Client: The target is a cyclophilin-like domain-containing protein from Alicyclobacillus, possibly just one domain of it: MPRTIELGEDALTIRLSGLTSIAAFKRKIVIPYKFIANVDTAAPNLQSLIRLGGTSIGDIQDGHFWHGEDWYFLSYEHPDKVISLTLNDYYIGDRLYKVIVVGVDSHQDMKAMIEAKLDHH

The starting minibinder is: MTPEEERELRELLERLSRYFDVDVEYALEVLREALGSEEARQAWRAITRASVRRVEAFARARRRQ

Here is the predicted structure of the unmutated complex.
Amino acid sequence: MPRTIELGEDALTIRLSGLTSIAAFKRKIVIPYKFIANVDTAAPNLQSLIRLGGTSIGDIQDGHFWHGEDWYFLSYEHPDKVISLTLNDYYIGDRLYKVIVVGVDSHQDMKAMIEAKLDHH
Amino acid sequence: MTPEEERELRELLERLSRYFDVDVEYALEVLREALGSEEARQAWRAITRASVRRVEAFARARRRQ
């Protein structure tokens, strides 16, 4: 399993492993629910994003992207099978990440589970 | 991977670790184990090299603002 989303009490954790983590230059992202504005199952339009670190081959996206002073993290093979998190004031280091998109199995079920967590916070 | 290829890849990953969350030793272990063909090793070195170029150019451009 190259990517997993674990739903904790106060935060979700995205873990990447193996070659996926190397391609994306990231192994773990912890996002408290309070920073999540929206969860969706559609990948963003890539037209204006600049890849600064990672791999892009066809529909496969892994890495860190930049546009308009905001950062984006993408890790997926199929843009129609993702969880897309829109974030408020979420920083990794000194970088403001606006959207994080990860491909997961059972993405529709995962969306519902995340939405349930957001409703309780 | 030859010793020279691994040395180059380690240097590139160390440069990336200044900008991204890269565990250099973990990355080398994964790549040694996972990349069995010369074509795959060449592709990964090229990907890493390109990432270094892009992020370092970005950082240089930001310092001029």

What does the site look like?

Consultant: On the target, helical L19, I22 and A23 lead into a loop bearing F25, K26 and R27. Strands supply L52, G53, H64, W66 and W71. All structures here are computed, and each effect comes from comparing predicted interfaces, not from measurement. We compare each variant with the incumbent, the best design so far.

Client: Take L16F, F20Y, V30I and R54K together.

Consultant: L16 rests on target F25, F20 on F25, L52, G53, H64 and R95, V30 on G18, L19 and I22, and R54 on R51 and L52. The set is predicted to weaken binding greatly. No reliable pose emerges, so the cause is unclear.

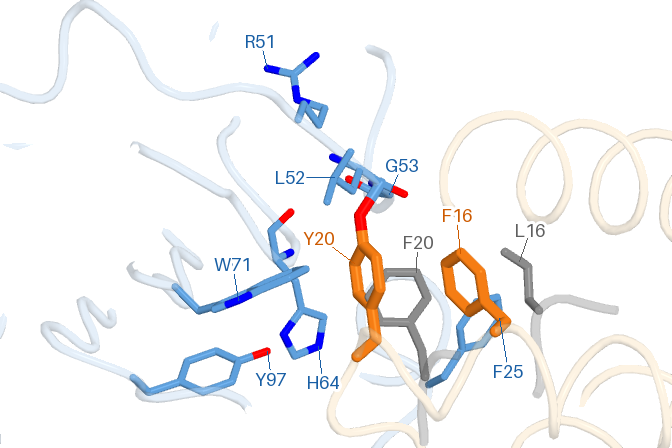
F20Y and L16F near target F25, L52 and H64, with old side chains gray, new ones orange and target residues blue. In every panel, a dashed line is a polar contact in that particular model; the text follows the consensus of the predictions, so the two can differ.

Client: What about V55I?

Consultant: V55 only grazes target L52. The mutation is predicted to strengthen binding and enters the incumbent. Isoleucine packs against L52, its extra carbon probably closing a hydrophobic gap.

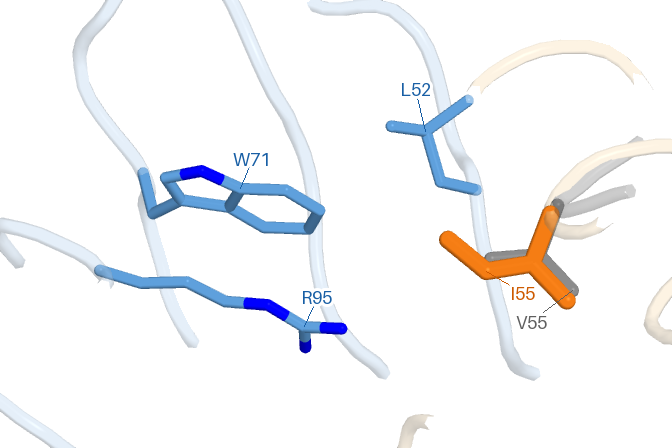
V55I beside target L52 and W71.

Client: And L16F, D23A and R54F?

Consultant: L16 touches target F25, D23 forms a salt bridge with target R27, and R54 lies against R51 and L52. Predicted binding weakens sharply, with no dependable pose. Alanine cannot keep the bridge, but the other mutations may matter too.

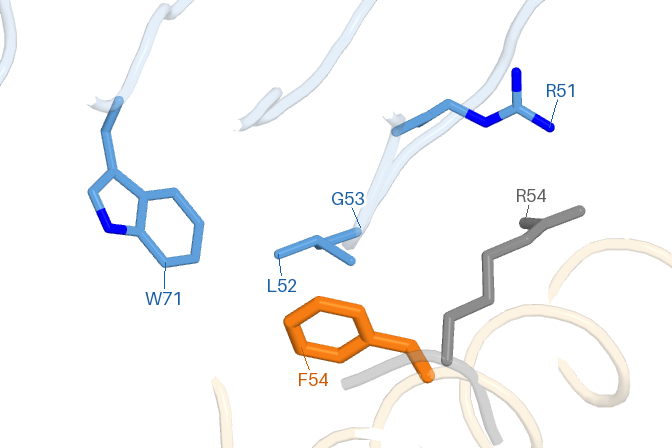
R54F overlaid on the earlier pose, near target R51 and L52.

Client: How does I47Y fare?

Consultant: I47 packs against target T55. Binding is predicted to stay about level, so isoleucine remains. Tyrosine reaches target F25 and hydrogen-bonds to T55 and the A23 backbone, but binder S51 loses its bond to the target G54 backbone, perhaps cancelling the gain.

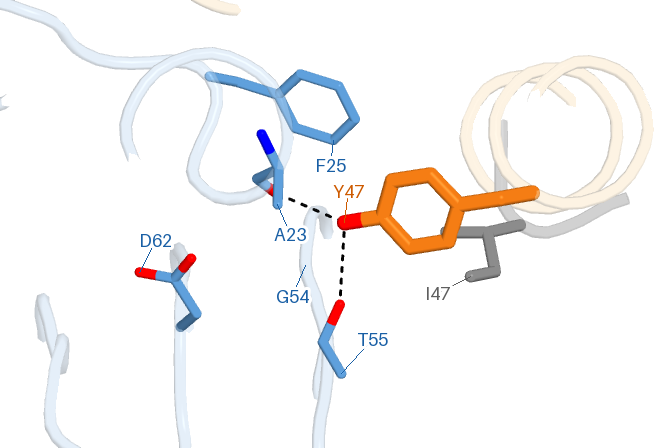
I47Y among target A23, F25, G54 and T55.

Client: Suppose we combine F20L, A27L and R54K.

Consultant: F20 sits between target F25, L52 and H64, A27 touches I22, and R54 meets R51 and L52. The trio is predicted to weaken binding severely. The binder shifts, L20 only brushes its neighbours, and L27 meets target F25 instead. Leucine may underfill the ring's space, though that mutation is not isolated.

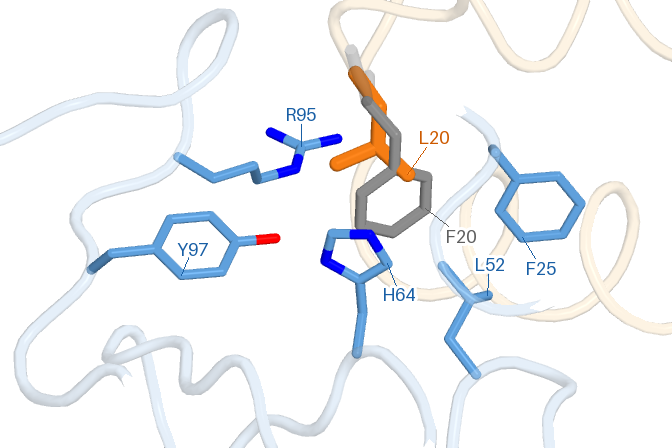
F20L near target F25, L52 and H64, with the old binder overlaid on the new pose.

Client: What happens with D21K, Y26I and S51A?

Consultant: D21 pairs with target K26, while Y26 and S51 hydrogen-bond to the backbones of target G18 and G54. A large weakening of binding is predicted, without a trustworthy pose. Lysine facing lysine could repel, and neither of the other new side chains can hydrogen-bond.

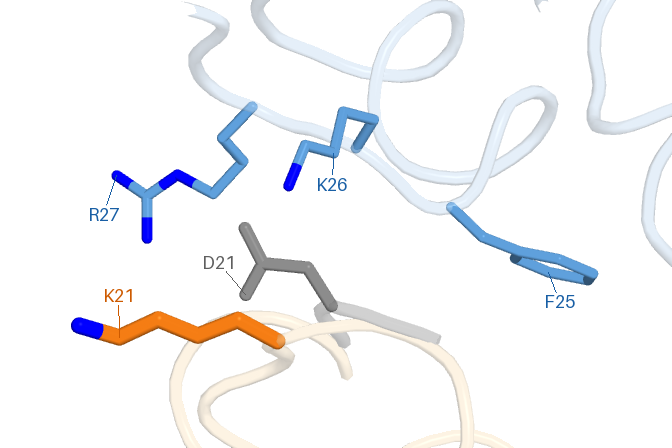
D21K overlaid on the earlier pose, beside target K26 and R27.

Client: Consider L31A, R54N and F58L.

Consultant: L31 contacts target I22, R54 contacts R51 and L52, and F58 covers L52, W66 and W71. These are predicted to weaken binding heavily. In a shifted pose, A31 and N54 have no stable partner and L58 meets target I50. Shrinking all three probably removes too much packing.

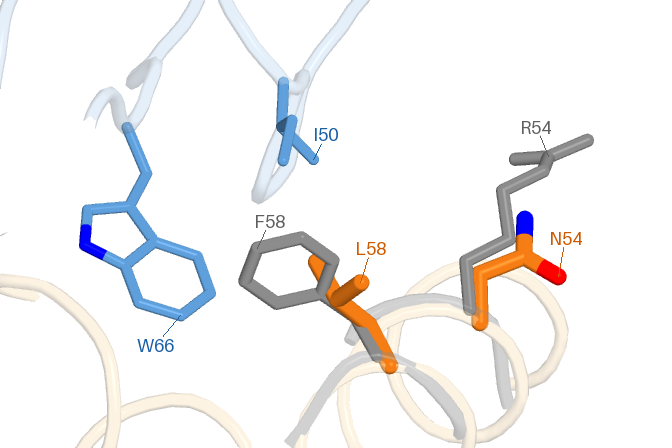
F58L and R54N near target I50 and W66, with the old binder overlaid on the new pose.

Client: What does D23E do?

Consultant: D23 bridges to target R27. Predicted binding is essentially unchanged, and the incumbent keeps aspartate. Glutamate forms the same bridge, suggesting that charge matters more than length.

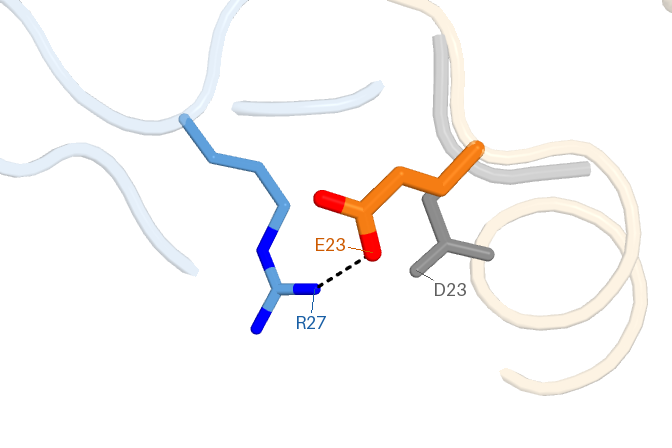
D23E beside target R27.

Client: How about F20Y, D21E and T48F?

Consultant: F20 packs around target F25, G53 and H64, D21 pairs with target K26, and T48 has no lasting contact. The combination is predicted to strengthen binding greatly and becomes the incumbent. Y20 adds hydrogen bonds to the target backbone at L52 and G53, E21 keeps the salt bridge, and F48 settles on target I22 and F25. Both new interactions plausibly help, but the credit cannot be divided.

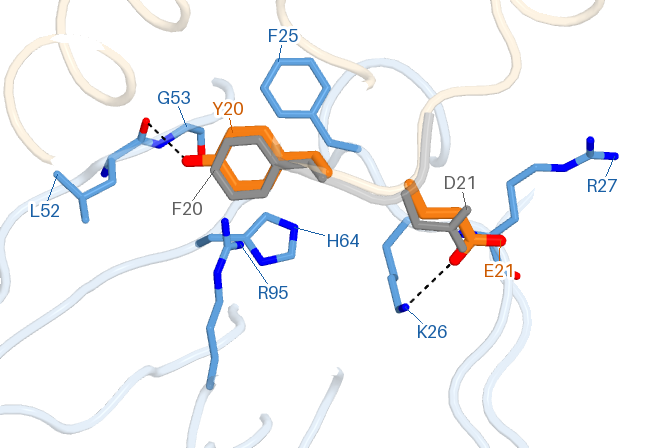
F20Y and D21E with target F25, K26, L52 and G53.

Client: Then S51M, R54Q and I55M?

Consultant: S51 bonds to the target G54 backbone, R54 touches R51 and L52, and I55 touches L52. Binding is predicted to weaken substantially. Both methionines pack, but M51 lacks serine's bond, Q54 scarcely reaches the target, and binder Y20 loses its bond to L52. Bulk at 51 may crowd that strand.

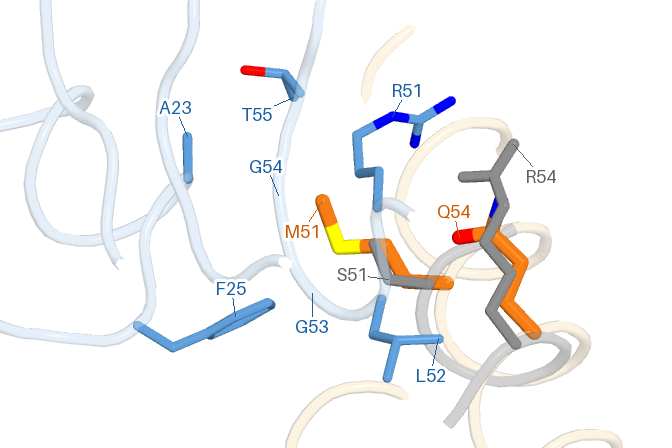
S51M and R54Q near target R51, L52 and G54.

Client: What of L31Y, I55V and F58Q?

Consultant: L31 skims target L19 and I22, I55 meets L52, and F58 meets L52, W66 and W71. The variant is predicted to weaken binding greatly and has no convincing pose. It undoes the earlier gain at 55 and puts a polar group against tryptophans, both likely costs.

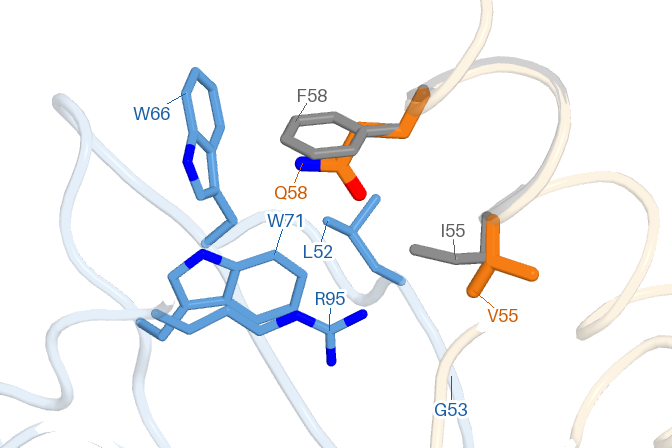
F58Q and I55V overlaid on the earlier pose, near target L52, W66 and W71.

Client: And Y20W, Y26M, S51Q and R54P?

Consultant: Y20 bonds to the backbone of target L52 and G53, Y26 to that of G18, and S51 to that of G54, while R54 lies on R51 and L52. Predicted binding weakens drastically, and no pose is credible. Three hydroxyls vanish and proline may disrupt the binder's third helix, so several causes are possible.

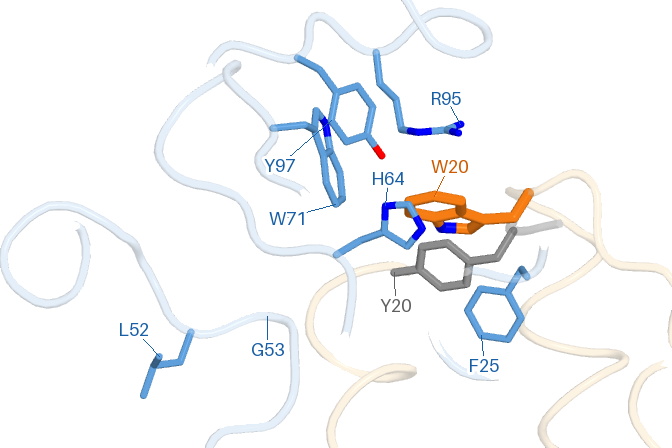
Y20W near target F25, L52, G53 and H64.

Client: Take Y19H, D23E, I47M and S51A.

Consultant: Y19 makes a backbone hydrogen bond with target R95, D23 pairs with R27, I47 touches T55, and S51 bonds to G54. Together they are predicted to weaken binding considerably. H19 and E23 keep their links, but M47 moves to target G53, A51 moves to L52, and binder Y20 loses both backbone bonds. Since D23E alone is neutral, altered packing along the strand is a likelier cause.

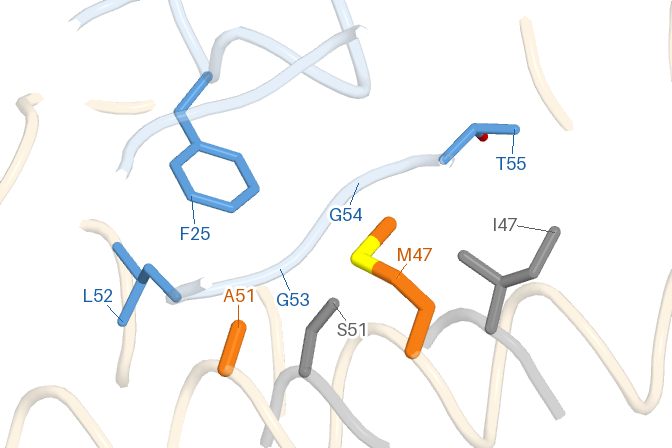
S51A and I47M by target L52, G53, G54 and T55.

Client: What about E21N, Y26N and F48W?

Consultant: E21 bridges to target K26, Y26 touches G18 and R27, and F48 packs on target I22 and F25. They are predicted to weaken binding steeply, leaving the pose uncertain. A lost charge, a lost ring or an oversized tryptophan could each contribute.

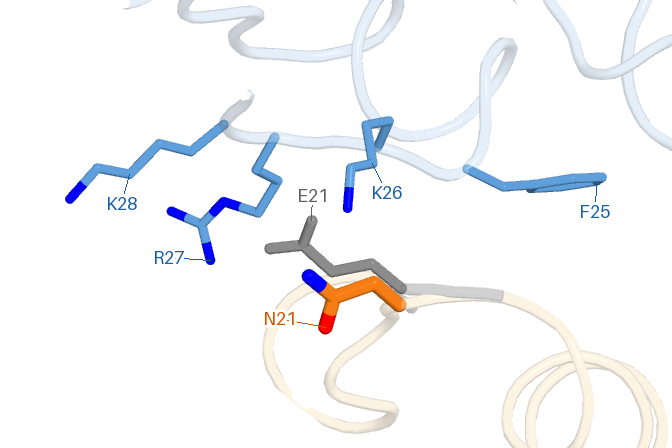
E21N overlaid on the earlier pose, beside target K26 and R27.

Client: And F48Y?

Consultant: F48 lies against target I22 and F25. The mutation is predicted to weaken binding. Tyrosine keeps F25 but trades packing on I22 for a hydrogen bond to its backbone, so this spot seems to prefer a nonpolar ring.

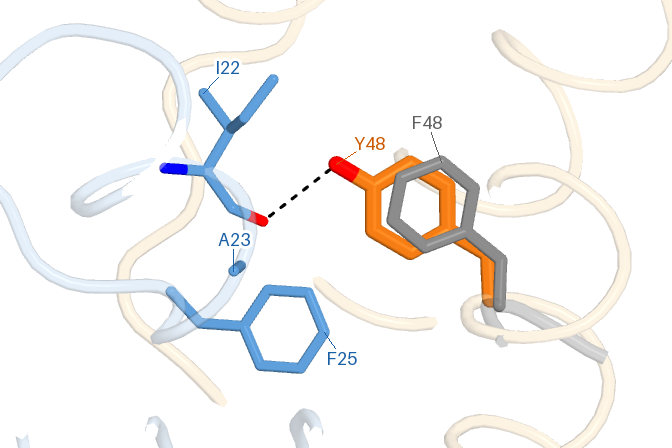
F48Y with target I22, A23 and F25.

Client: How do V22I, L35P, A40T and W44F fare?

Consultant: V22 touches target F25, L35 and A40 have no consistent partner, and W44 covers target L19, I22 and A23. The group is predicted to strengthen binding and takes over as incumbent. Binder I22 and F44 keep those contacts, T40 gains target L19, and P35 makes none. A closer fit around the target helix may explain it, though no mutation is isolated.

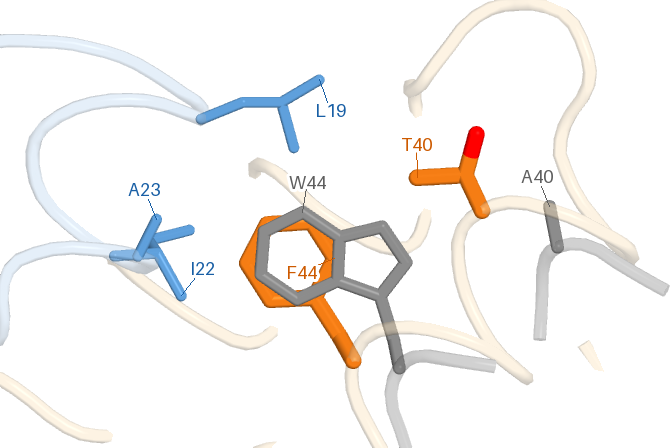
W44F and A40T against target L19, I22 and A23.

Client: What does Y26H do?

Consultant: Y26 bonds to the target G18 backbone and packs on R27. Little change in binding is predicted, so tyrosine stays. Histidine retains only the R27 packing, which suggests the hydrogen bond is dispensable.

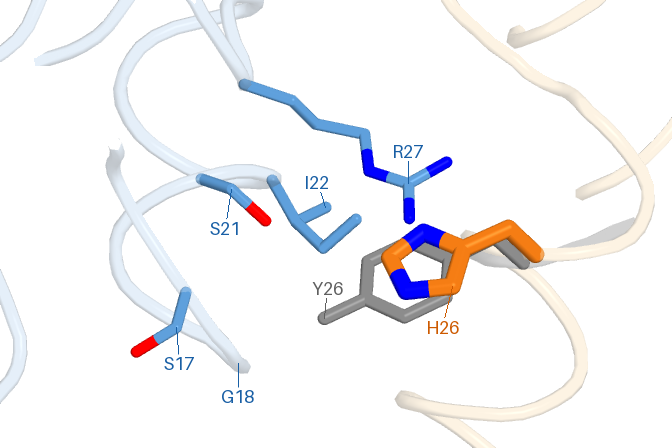
Y26H near target G18 and R27.

Client: And D23A?

Consultant: D23 holds the salt bridge to target R27. This mutation is predicted to weaken binding greatly. The binder adopts a different pose, with A23 just brushing target F25. Given that glutamate is tolerated, the negative charge probably anchors the binder.

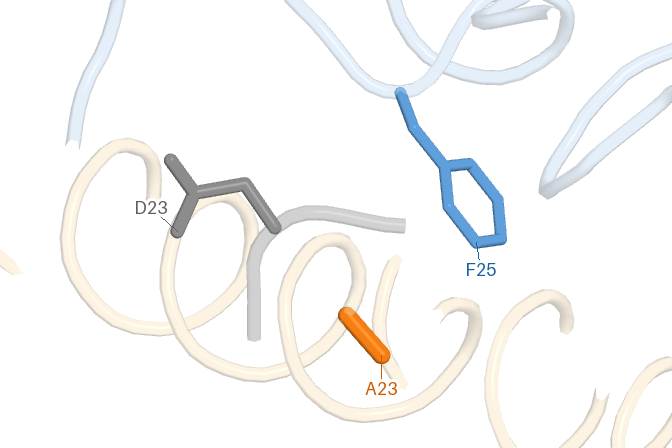
D23A near target F25, with the old binder overlaid on the new pose.

Client: Which design is best overall?

Consultant: The incumbent carrying F20Y, D21E, V22I, L35P, A40T, W44F, T48F and V55I. It has a confident modelled interface and is predicted to bind far more strongly than the start.

Its sequence is: MTPEEERELRELLERLSRYYEIDVEYALEVLREAPGSEETRQAFRAIFRASVRRIEAFARARRRQ

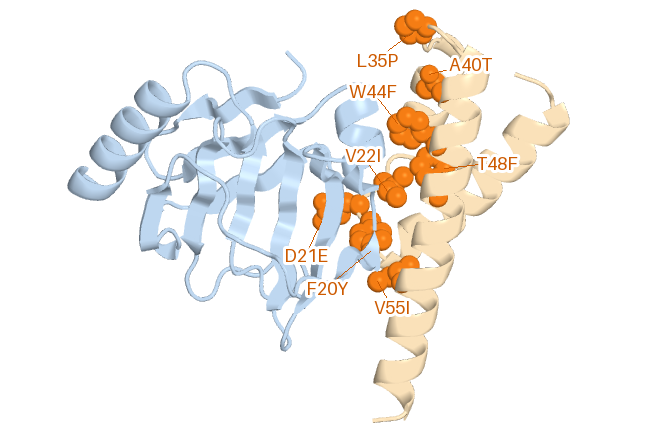
The final complex, target pale blue and binder pale orange, with side chains that differ from the start as orange spheres.

Client: So what does this target want?

Consultant: The predictions most clearly favor an acid at binder position 23 facing target R27, isoleucine over valine at 55 against L52, and phenylalanine over tyrosine at 48 against target I22 and F25. On evidence from combined mutations, they also favor tyrosine at 20 and serine at 51 bonding to the target backbone from L52 to G54, an acid at 21 for K26, and phenylalanines at 44 on the target helix and 58 on the tryptophans. Position 26 tolerates histidine and 47 tyrosine. Avoid removing the charge at 23 or adding a hydroxyl at 48. Be wary of replacing S51, R54 or F58: every such variant fares far worse in the predictions, though always alongside other mutations.